Engineer: The nanobody covers a patch of neighboring strands and nearby loops on a YceI-like lipid/polyisoprenoid-binding protein from Flavobacteriales, where lysines lie among hydrophobic and polar side chains.

The target sequence is: MKKIILSLFCLLTISTLKAQEYSINSEKSIVEFNYVSEDAVGTINGVKGTIKFDPSDLSKSYFEGRANISTINTGNKTRDAHLNAPDYFDTEKYPEIIFKSESLSLVNEEYVMKGKMTIKDISNDEEITFKFDKGVFLGKCVVYSNDYKIKTQKNRDDSKILIKISVPIL

The starting nanobody is: EVQLVESGGGVVQPGGSLRLSCVASRITISFDTMAWYRQTPGNQRDWLATITDGGSTKYADSVKGRFTVSRDNAKNTVYLQMNSLRPEDTALYYCRDEYFGYWGQGTLVTVSS

The predicted pose of the binder on its target:
């Protein structure tokens, strides 16, 4: 009885070793994107959110990221203003792009998180492949603007947006 | 404006060496596969070398053993060390971000006696 209780107590002690909660360095975080068919590369700054990451047990991990679209910068002020307008991102009503993870897995030495991405009033399943290297979460994602009904193209493949995400921790 | 800026080109004699640099601004290349290409007048750009974000490298047969690609992610920079240069290495040299598909402006290398 004492030995069983001690073993359970040790297992409970081990099982309370949990996901590291990270404080995001929002000021140094960046989303980089390339709208491929438009040859439009730009940035969105100031990622906020929650990172809880346990590489020994991915089921205990949770990522939420929020990017303020009003910081969008494509190097063209007229285009940036159009992107914020109601017929594009409508940023007065929908100021943030939001991603909430639902599952994490390790595939071929890369982390893959699946979750919901919300742009304006549309949510879709998306995947982000990432690594954590030298205090920075580095992510890649491909989305299609047709899936969010923003600047839709005749062919969905022409609406491809390549995304890189850099989120340093404090 | 995204920029990949190559530097370190110049005139060198056969058998000489040059070190090219490619510095990125407004994009972060540390998570990207990067590559070097070269172009002679009237021809397509030829692939020379690739370096993954993890540091694995691959080379075209024409430069294997003479050229070495490397990266310094803290400086957002990729390098091409070119040794045992030949007149046929004369070209405009470009770096490329293989994820975004972005090209640098190029740096001219001339190998002449």
């Amino acid at each position: 009885m004492k030995k069983i209780i001690l073993s359970l107590f040790c297992l409970l002690t081990i099982s309370t070793l949990k996901a590291q909660e990270y404080s995001i360095n929002s000021e140094k975080s960046i989303v980089e994107f390339n709208y491929v068919s438009e040859d439009a590369v730009g940035t969105i700054n100031g990622v906020k959110g929650t990172i809880k990451f346990d590489p020994s047990d991915l089921s205990k991990s949770y990522f939420e990221g929020r990017a303020n679209i009003s910081t969008i910068n494509t190097g063209n002020k007229t285009r940036d203003a159009h992107l914020n307008a109601p017929d594009y991102f409508d940023t007065e009503k929908y100021p943030e792009i939001i991603f909430k993870s639902e599952s994490l897995s390790l595939v071929n030495e890369e982390y893959v998180m699946k979750g919901k991405m919300t742009i304006k009033d549309i949510s879709n399943d998306e995947e982000i492949t990432f690594k954590f290297d030298k205090g920075v979460f580095l992510g890649k994602c491909v989305v299609y603007s047709n899936d969010y009904k923003i600047k839709t193209q005749k062919n969905r493949d022409d609406s491809k947006i390549l995304i890189k995400i850099s989120v340093p921790i404090l | 404006e995204v920029q990949l800026v190559e530097s370190g080109g110049g005139v060198v004699q056969p058998g000489g060496s040059l070190r090219l640099s490619c510095v990125a601004s407004r994009i972060t290349i540390s998570f990207d596969t990067m590559a070097w290409y070269r172009q002679t007048p009237g021809n397509q750009r030829d692939w020379l070398a690739t370096i993954t974000d993890g540091g694995s490298t691959k080379y075209a047969d024409s430069v294997k053993g003479r050229f070495t690609v490397s990266r310094d992610n803290a400086k957002n920079t990729v390098y091409l060390q070119m040794n045992s240069l030949r007149p046929e290495d004369t070209a405009l040299y470009y770096c490329r971000d293989e994820y975004f598909g972005y090209w640098g402006q190029g740096t001219l290398v001339t190998v002449s006696s």

Analyst: Every structure and outcome here is a computed prediction, with no affinity measured. Numbering is sequential along each chain, not an antibody scheme. Each design is compared with the template, the best one so far.

Engineer: In the binder, Asp32 in CDR1 forms salt bridges with target Lys140 and Lys164, while Tyr99 in CDR3 lies against those lysines, Leu162 and Ile163. How should Asp32Lys with Tyr99His rank against the template?

Analyst: Far below it, with no reliable pose predicted. Lysine facing lysines probably repels, but the substitutions come together, so neither can be blamed alone.

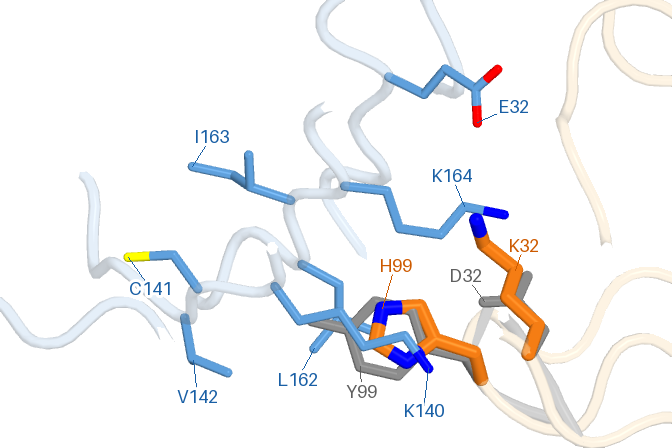
Asp32Lys and Tyr99His overlaid on the earlier pose near Lys140 and Lys164, with old side chains gray, new ones orange and target residues blue. Only one of the repeated predictions is pictured each time, with dashes for its possible hydrogen bonds; the discussion ignores those that don't recur across predictions.

Engineer: Tyr99 also hydrogen-bonds to the target backbone at Cys141 and Ile163. Would Tyr99Leu alone strengthen the grip?

Analyst: No, the predicted grip weakens greatly, and placement becomes uncertain. Leucine is shorter and has no side-chain donor, so it probably cannot replace the ring's packing or its bonds.

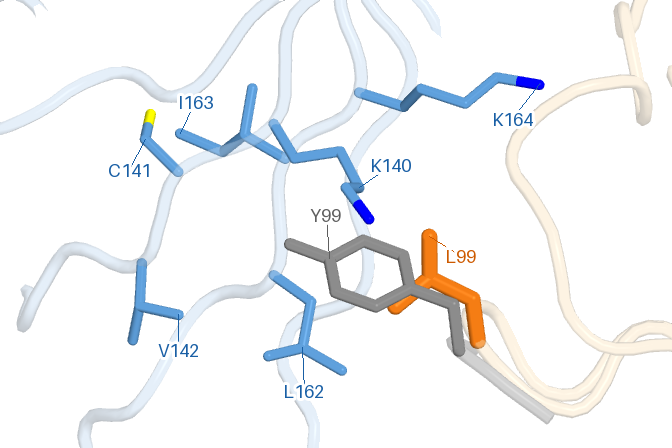
Tyr99Leu beside target Lys140, Cys141 and Ile163.

Engineer: Phe31 in CDR1 touches target Phe130, Lys131 and Leu138 through Lys140. What happens with Phe31Tyr?

Analyst: Predicted binding gets weaker. Tyrosine keeps the backbone hydrogen bond to Lys140 but loses Phe130. The added hydroxyl finds no partner and may displace the ring.

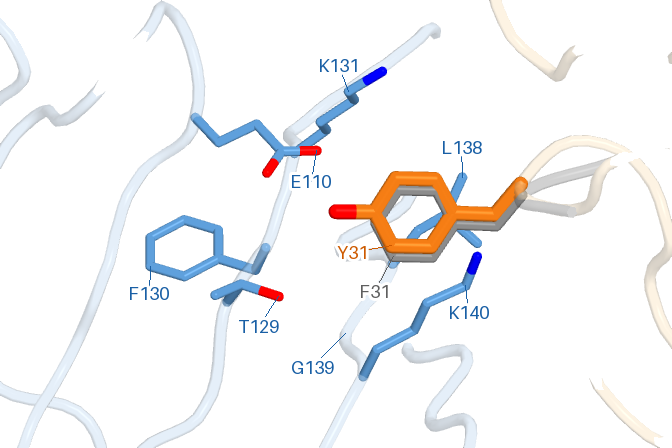
Phe31Tyr near target Phe130, Lys131 and Leu138.

Engineer: Gly101 in CDR3 has no steady target contact. What does Gly101Glu do to binding?

Analyst: It strengthens predicted binding, and this becomes the template. Glutamate forms a salt bridge with target Lys160 and rests against Leu162. Its charged tip and nonpolar stem probably suit that pair, outweighing a lost hydrogen bond from binder Tyr102 to target Asp39.

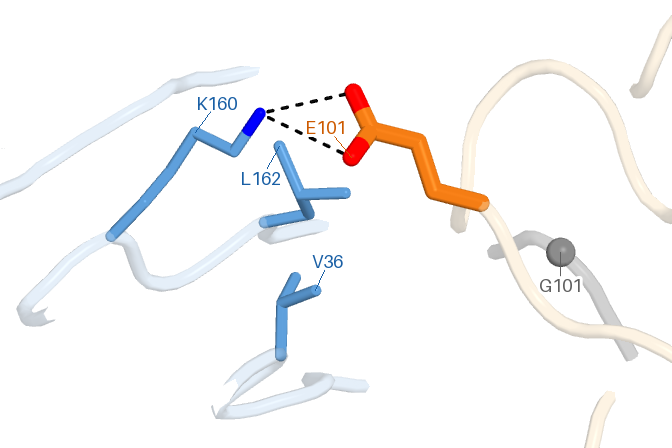
Gly101Glu beside target Lys160 and Leu162.

Engineer: Binder Phe31 now rests on Leu138, and Tyr99 on Lys140 and Ile163. Where should Phe31Asp with Tyr99Trp rank?

Analyst: Above the template in the predictions, so both carry forward. Asp31 keeps the Leu138 contact and backbone bond to Lys140. Trp99 spreads across Lys140, Cys141, Val142 and Ile163, hydrogen-bonding to Ile163's backbone. The broader ring may help, though its contribution isn't isolated.

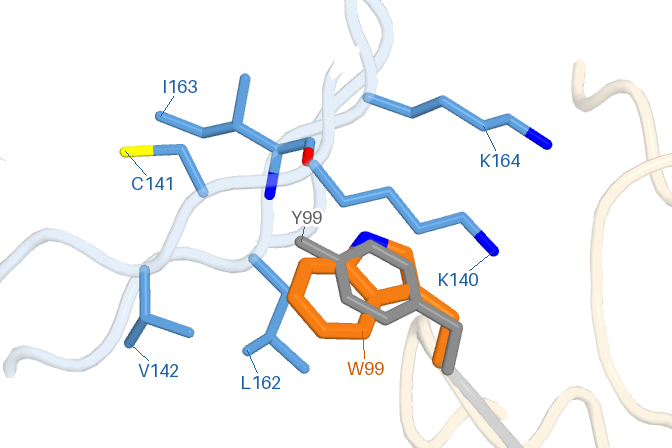
Tyr99Trp against target Lys140, Cys141, Val142 and Ile163.

Engineer: Would Asp31Ile, at that contact with target Leu138, tighten the grip?

Analyst: No, predicted binding stays roughly where it was, and Asp31 remains. Isoleucine adds contact with Lys140 and Lys164, but binder Trp99 loses its hydrogen bond. The backbone bond from position 31 persists, which may explain why such different side chains serve.

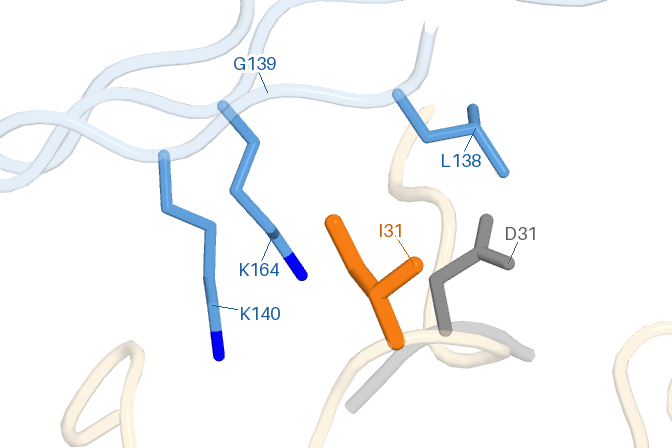
Asp31Ile near target Leu138, Lys140 and Lys164.

Engineer: Phe100 in CDR3 lies across target Glu32, Phe33, Asn34, Leu162 and Lys164, its backbone bonded to Asn34. What happens if we go with Phe100Asn?

Analyst: Predicted binding gets much weaker, without a dependable pose. A small polar amide probably cannot cover the surface that the ring spans between strands.

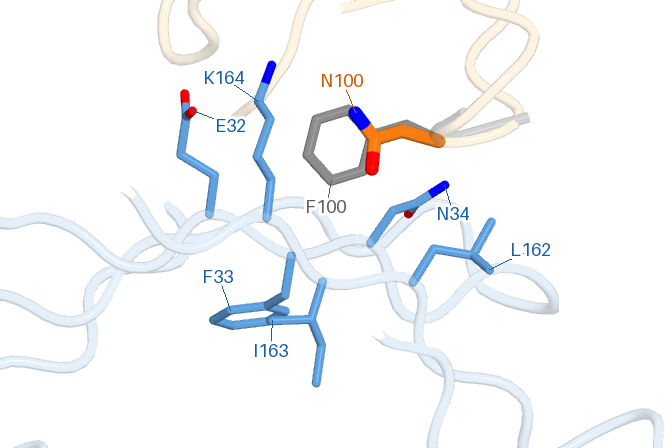
Phe100Asn overlaid on the earlier pose near target Phe33, Asn34 and Leu162.

Engineer: What does Phe100Trp do in that same spot?

Analyst: It sharply weakens predicted binding. Tryptophan keeps the old contacts and adds target Ile163, but binder Trp99 loses both its packing and its hydrogen bond there. The larger ring seems to crowd its neighbor.

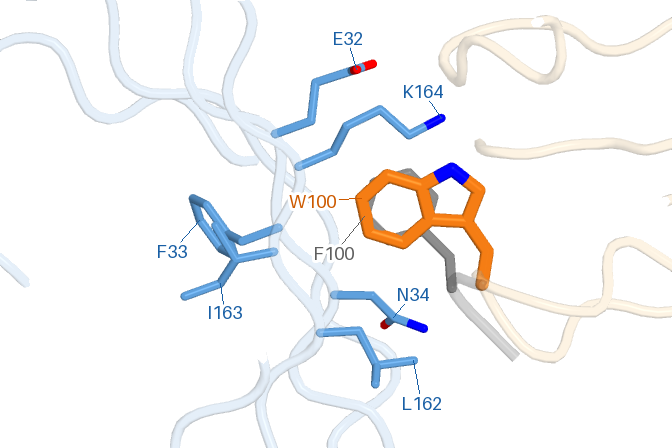
Phe100Trp among target Phe33, Leu162 and Ile163.

Engineer: Next to the binder's Phe100, Glu101 pairs with target Lys160. How should Phe100Leu with Glu101Tyr rank?

Analyst: Far below the template, as modelled. Leu100 loses side-chain contact with Asn34 and Lys164, while Tyr101 touches Val36 and Leu162 but gives up the salt bridge. Either loss could matter.

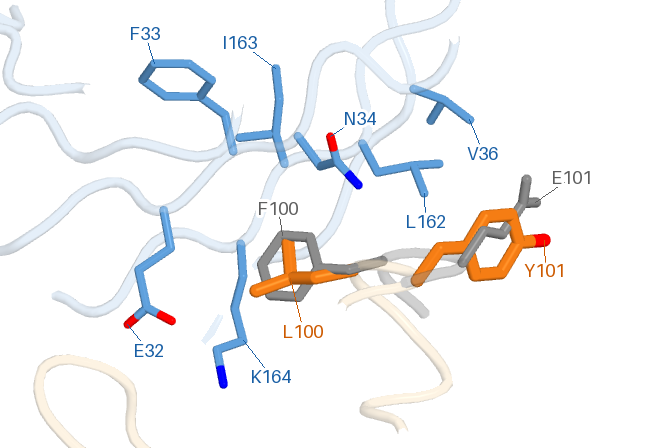
Phe100Leu and Glu101Tyr near target Asn34, Val36 and Leu162.

Engineer: Binder Asp32 still bridges Lys140 and Lys164. Would Asp32Tyr improve the grip?

Analyst: No, the predicted grip is much weaker, and no convincing pose emerges. A bulky ring probably fits poorly between the lysines, besides removing the charge.

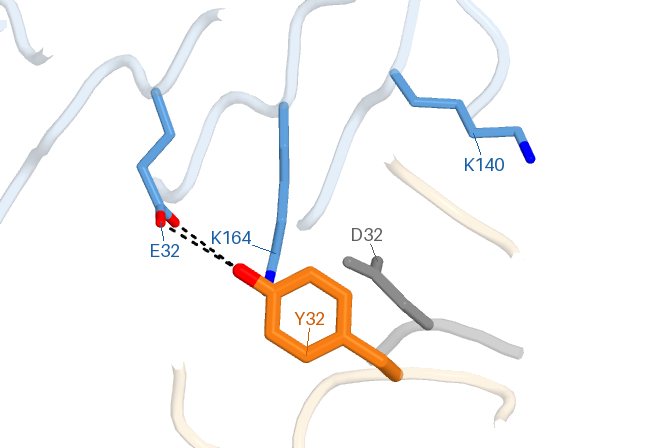
Asp32Tyr near target Lys140 and Lys164.

Engineer: Back at the ring over target Phe33 and Leu162, what happens with Phe100Tyr?

Analyst: Predicted binding gets weaker. Tyrosine retains the contacts and adds a hydrogen bond to Glu32, so the contacts don't explain the drop. Stripping water from the hydroxyl may cost more than that bond returns.

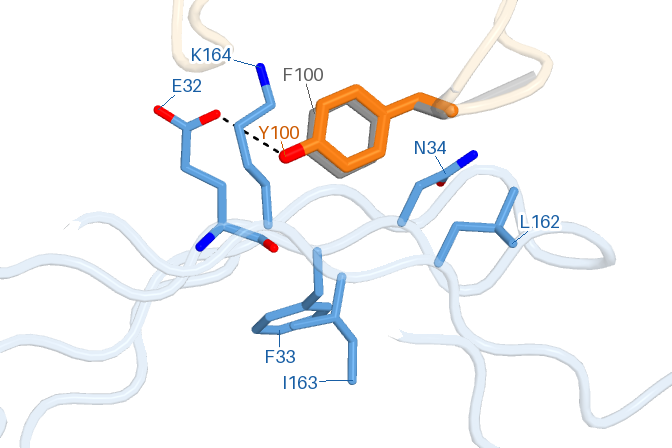
Phe100Tyr beside target Glu32, Phe33 and Leu162.

Engineer: Tyr102 in CDR3 leans on target Asp39 and Val41. What does Tyr102Ile do?

Analyst: It strengthens predicted binding and gives a new template. Isoleucine sits against Asn34 instead, and binder Arg26 in CDR1 gains hydrogen bonds to the backbone of target Val41 and Thr74. The smaller side chain may let CDR1 settle closer.

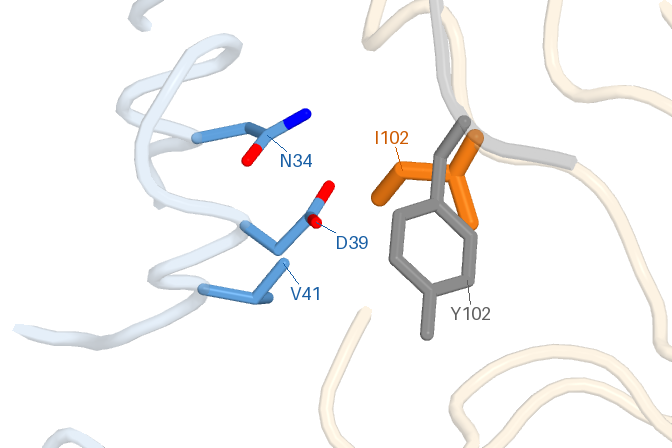
Tyr102Ile near target Asn34, Asp39 and Val41.

Engineer: With Arg26 making those bonds and Trp99 covering target Lys140 through Val142, where should Arg26Phe with Trp99Asn rank?

Analyst: Far below the template in predicted binding. Phe26 contacts Val41, Gly42, Asn73 and Thr74 without the hydrogen bonds, and Asn99 only grazes Lys140 and Leu162. Both give something up, and their shares can't be separated.

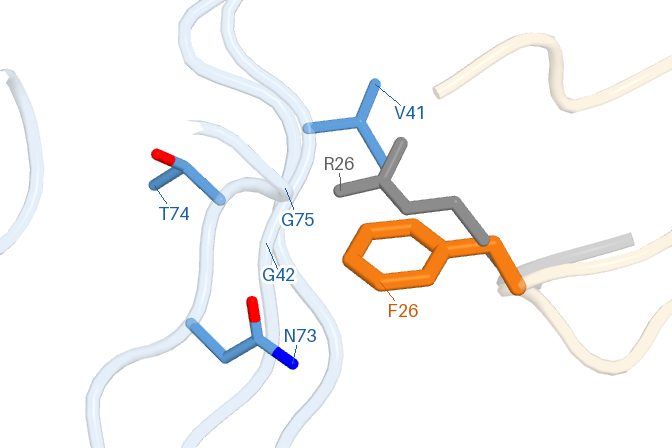
Arg26Phe beside target Val41, Gly42, Asn73 and Thr74.

Engineer: Asp53 in CDR2 forms a salt bridge with target Lys131. Would Asp53Ile strengthen the hold?

Analyst: No, the predicted hold weakens greatly, leaving the pose in doubt. Isoleucine offers the lysine's charge no partner, which suggests this bridge helps anchor the binder.

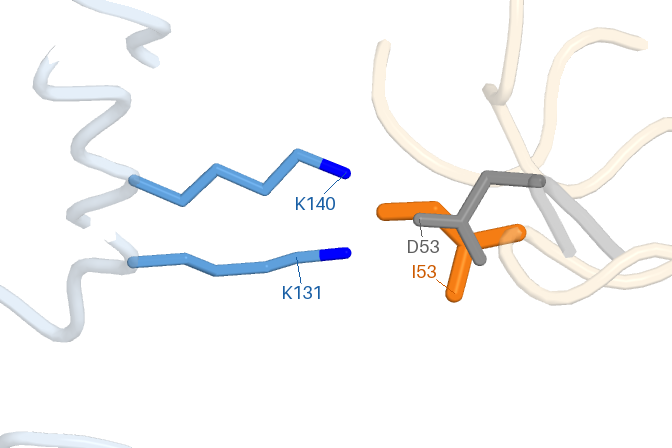
Asp53Ile overlaid on the earlier pose near target Lys131 and Lys140.

Engineer: Phe100 still spans target Glu32 through Asn34, Leu162 and Lys164. What happens with Phe100Ile?

Analyst: Predicted binding gets weaker. Isoleucine keeps the backbone bond but stops packing against Asn34, and binder Arg26 loses its hydrogen bonds. Hydrophobicity alone seems insufficient without the flat ring's shape.

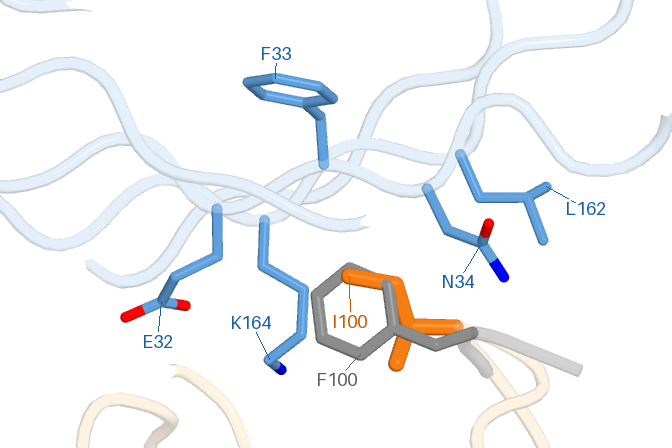
Phe100Ile near target Phe33, Asn34 and Leu162.

Engineer: What does Asp32Gln do, given the aspartate's bridges to target Lys140 and Lys164?

Analyst: Nothing notable; predicted binding holds steady, and the template keeps Asp32. Glutamine hydrogen-bonds to Lys140 and lies against Lys164, while binder Asp31 takes over the salt bridge to Lys164. A neutral polar residue seems acceptable here, perhaps because that neighbor compensates.

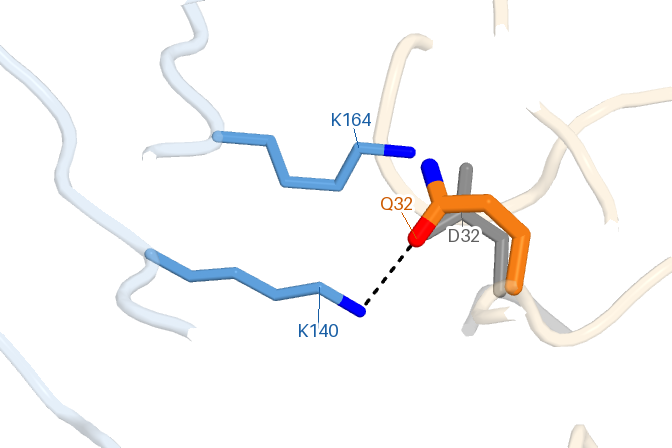
Asp32Gln beside target Lys140 and Lys164.

Engineer: Binder Glu101 engages Lys160 and Leu162. How should the reversal, Glu101Gly, rank?

Analyst: Below the template in the predictions. Glycine merely brushes Leu162 and the salt bridge disappears, supporting the idea that glutamate's side chain contributes directly.

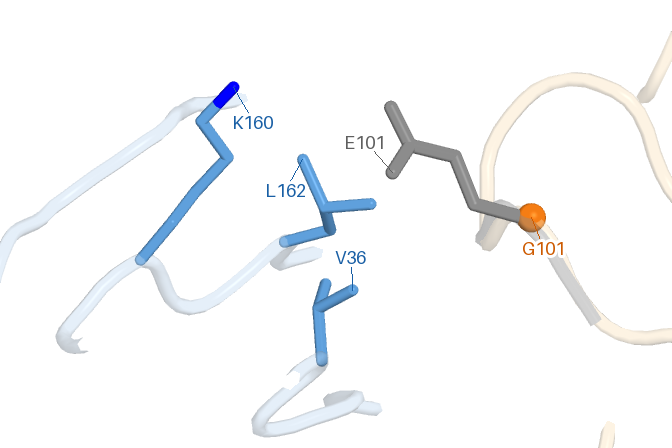
Glu101Gly near target Lys160 and Leu162.

Engineer: Arg26 bonds to target Val41 and Thr74, and Trp99 to Ile163. Would Arg26Pro with Trp99Lys strengthen the grip?

Analyst: No, the predicted grip is far weaker, with no trustworthy placement. Proline cannot donate arginine's hydrogen bonds, and lysine trades a broad ring for positive charge near target Lys140. Either or both may be responsible.

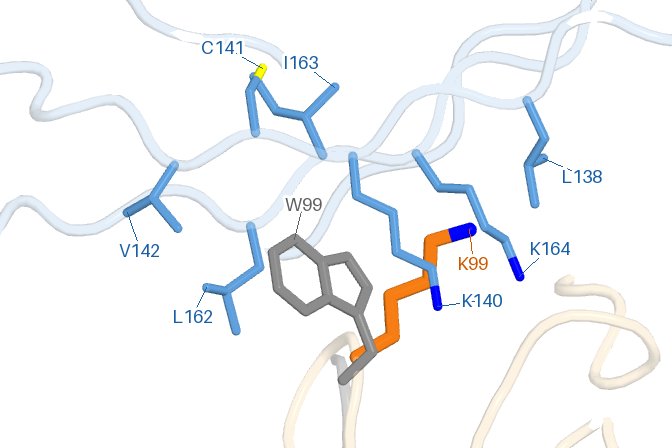
Trp99Lys overlaid on the earlier pose near target Lys140, Val142 and Ile163.

Engineer: Which design is best overall?

Analyst: The one carrying Phe31Asp, Tyr99Trp, Gly101Glu and Tyr102Ile. It is predicted to bind far better than the start, with a confidently modelled interface.

Its sequence is: EVQLVESGGGVVQPGGSLRLSCVASRITISDDTMAWYRQTPGNQRDWLATITDGGSTKYADSVKGRFTVSRDNAKNTVYLQMNSLRPEDTALYYCRDEWFEIWGQGTLVTVSS

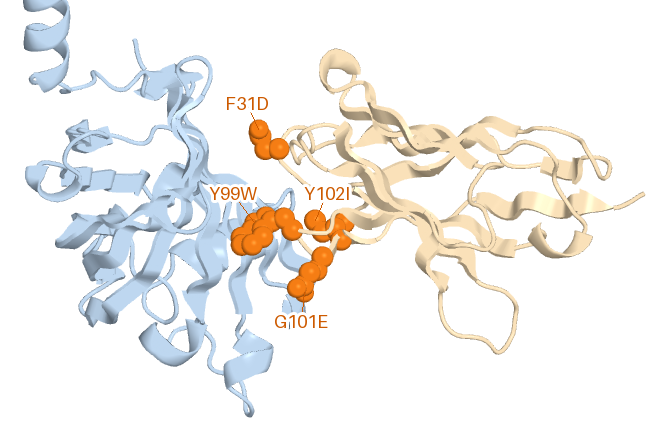
The whole final complex, with the target pale blue, the binder pale orange and side chains that differ from the start as orange spheres.

Engineer: So what does this target want from a binder?

Analyst: The predictions favor a pair of CDR3 aromatics with acidic residues around them. Binder position 99 suits tryptophan or tyrosine, rings that can also hydrogen-bond to the target backbone at Ile163. Position 100 prefers phenylalanine, over Phe33 and Leu162, to every replacement tried.

The target's lysines favor Asp53 opposite Lys131, Glu101 opposite Lys160, and aspartate at 32 opposite Lys140 and Lys164, though glutamine serves there alongside Asp31. Position 31 accepts aspartate or isoleucine, while tyrosine fares worse than phenylalanine. Isoleucine at 102 is favored over tyrosine, possibly by letting Arg26 reach the target backbone.

The predictions argue against shrinking 99, enlarging or shrinking 100, putting a bulky ring at 32, or removing the acids at 53 and 101. Positive charge facing the lysines also looks unwise, although it appears only in paired substitutions.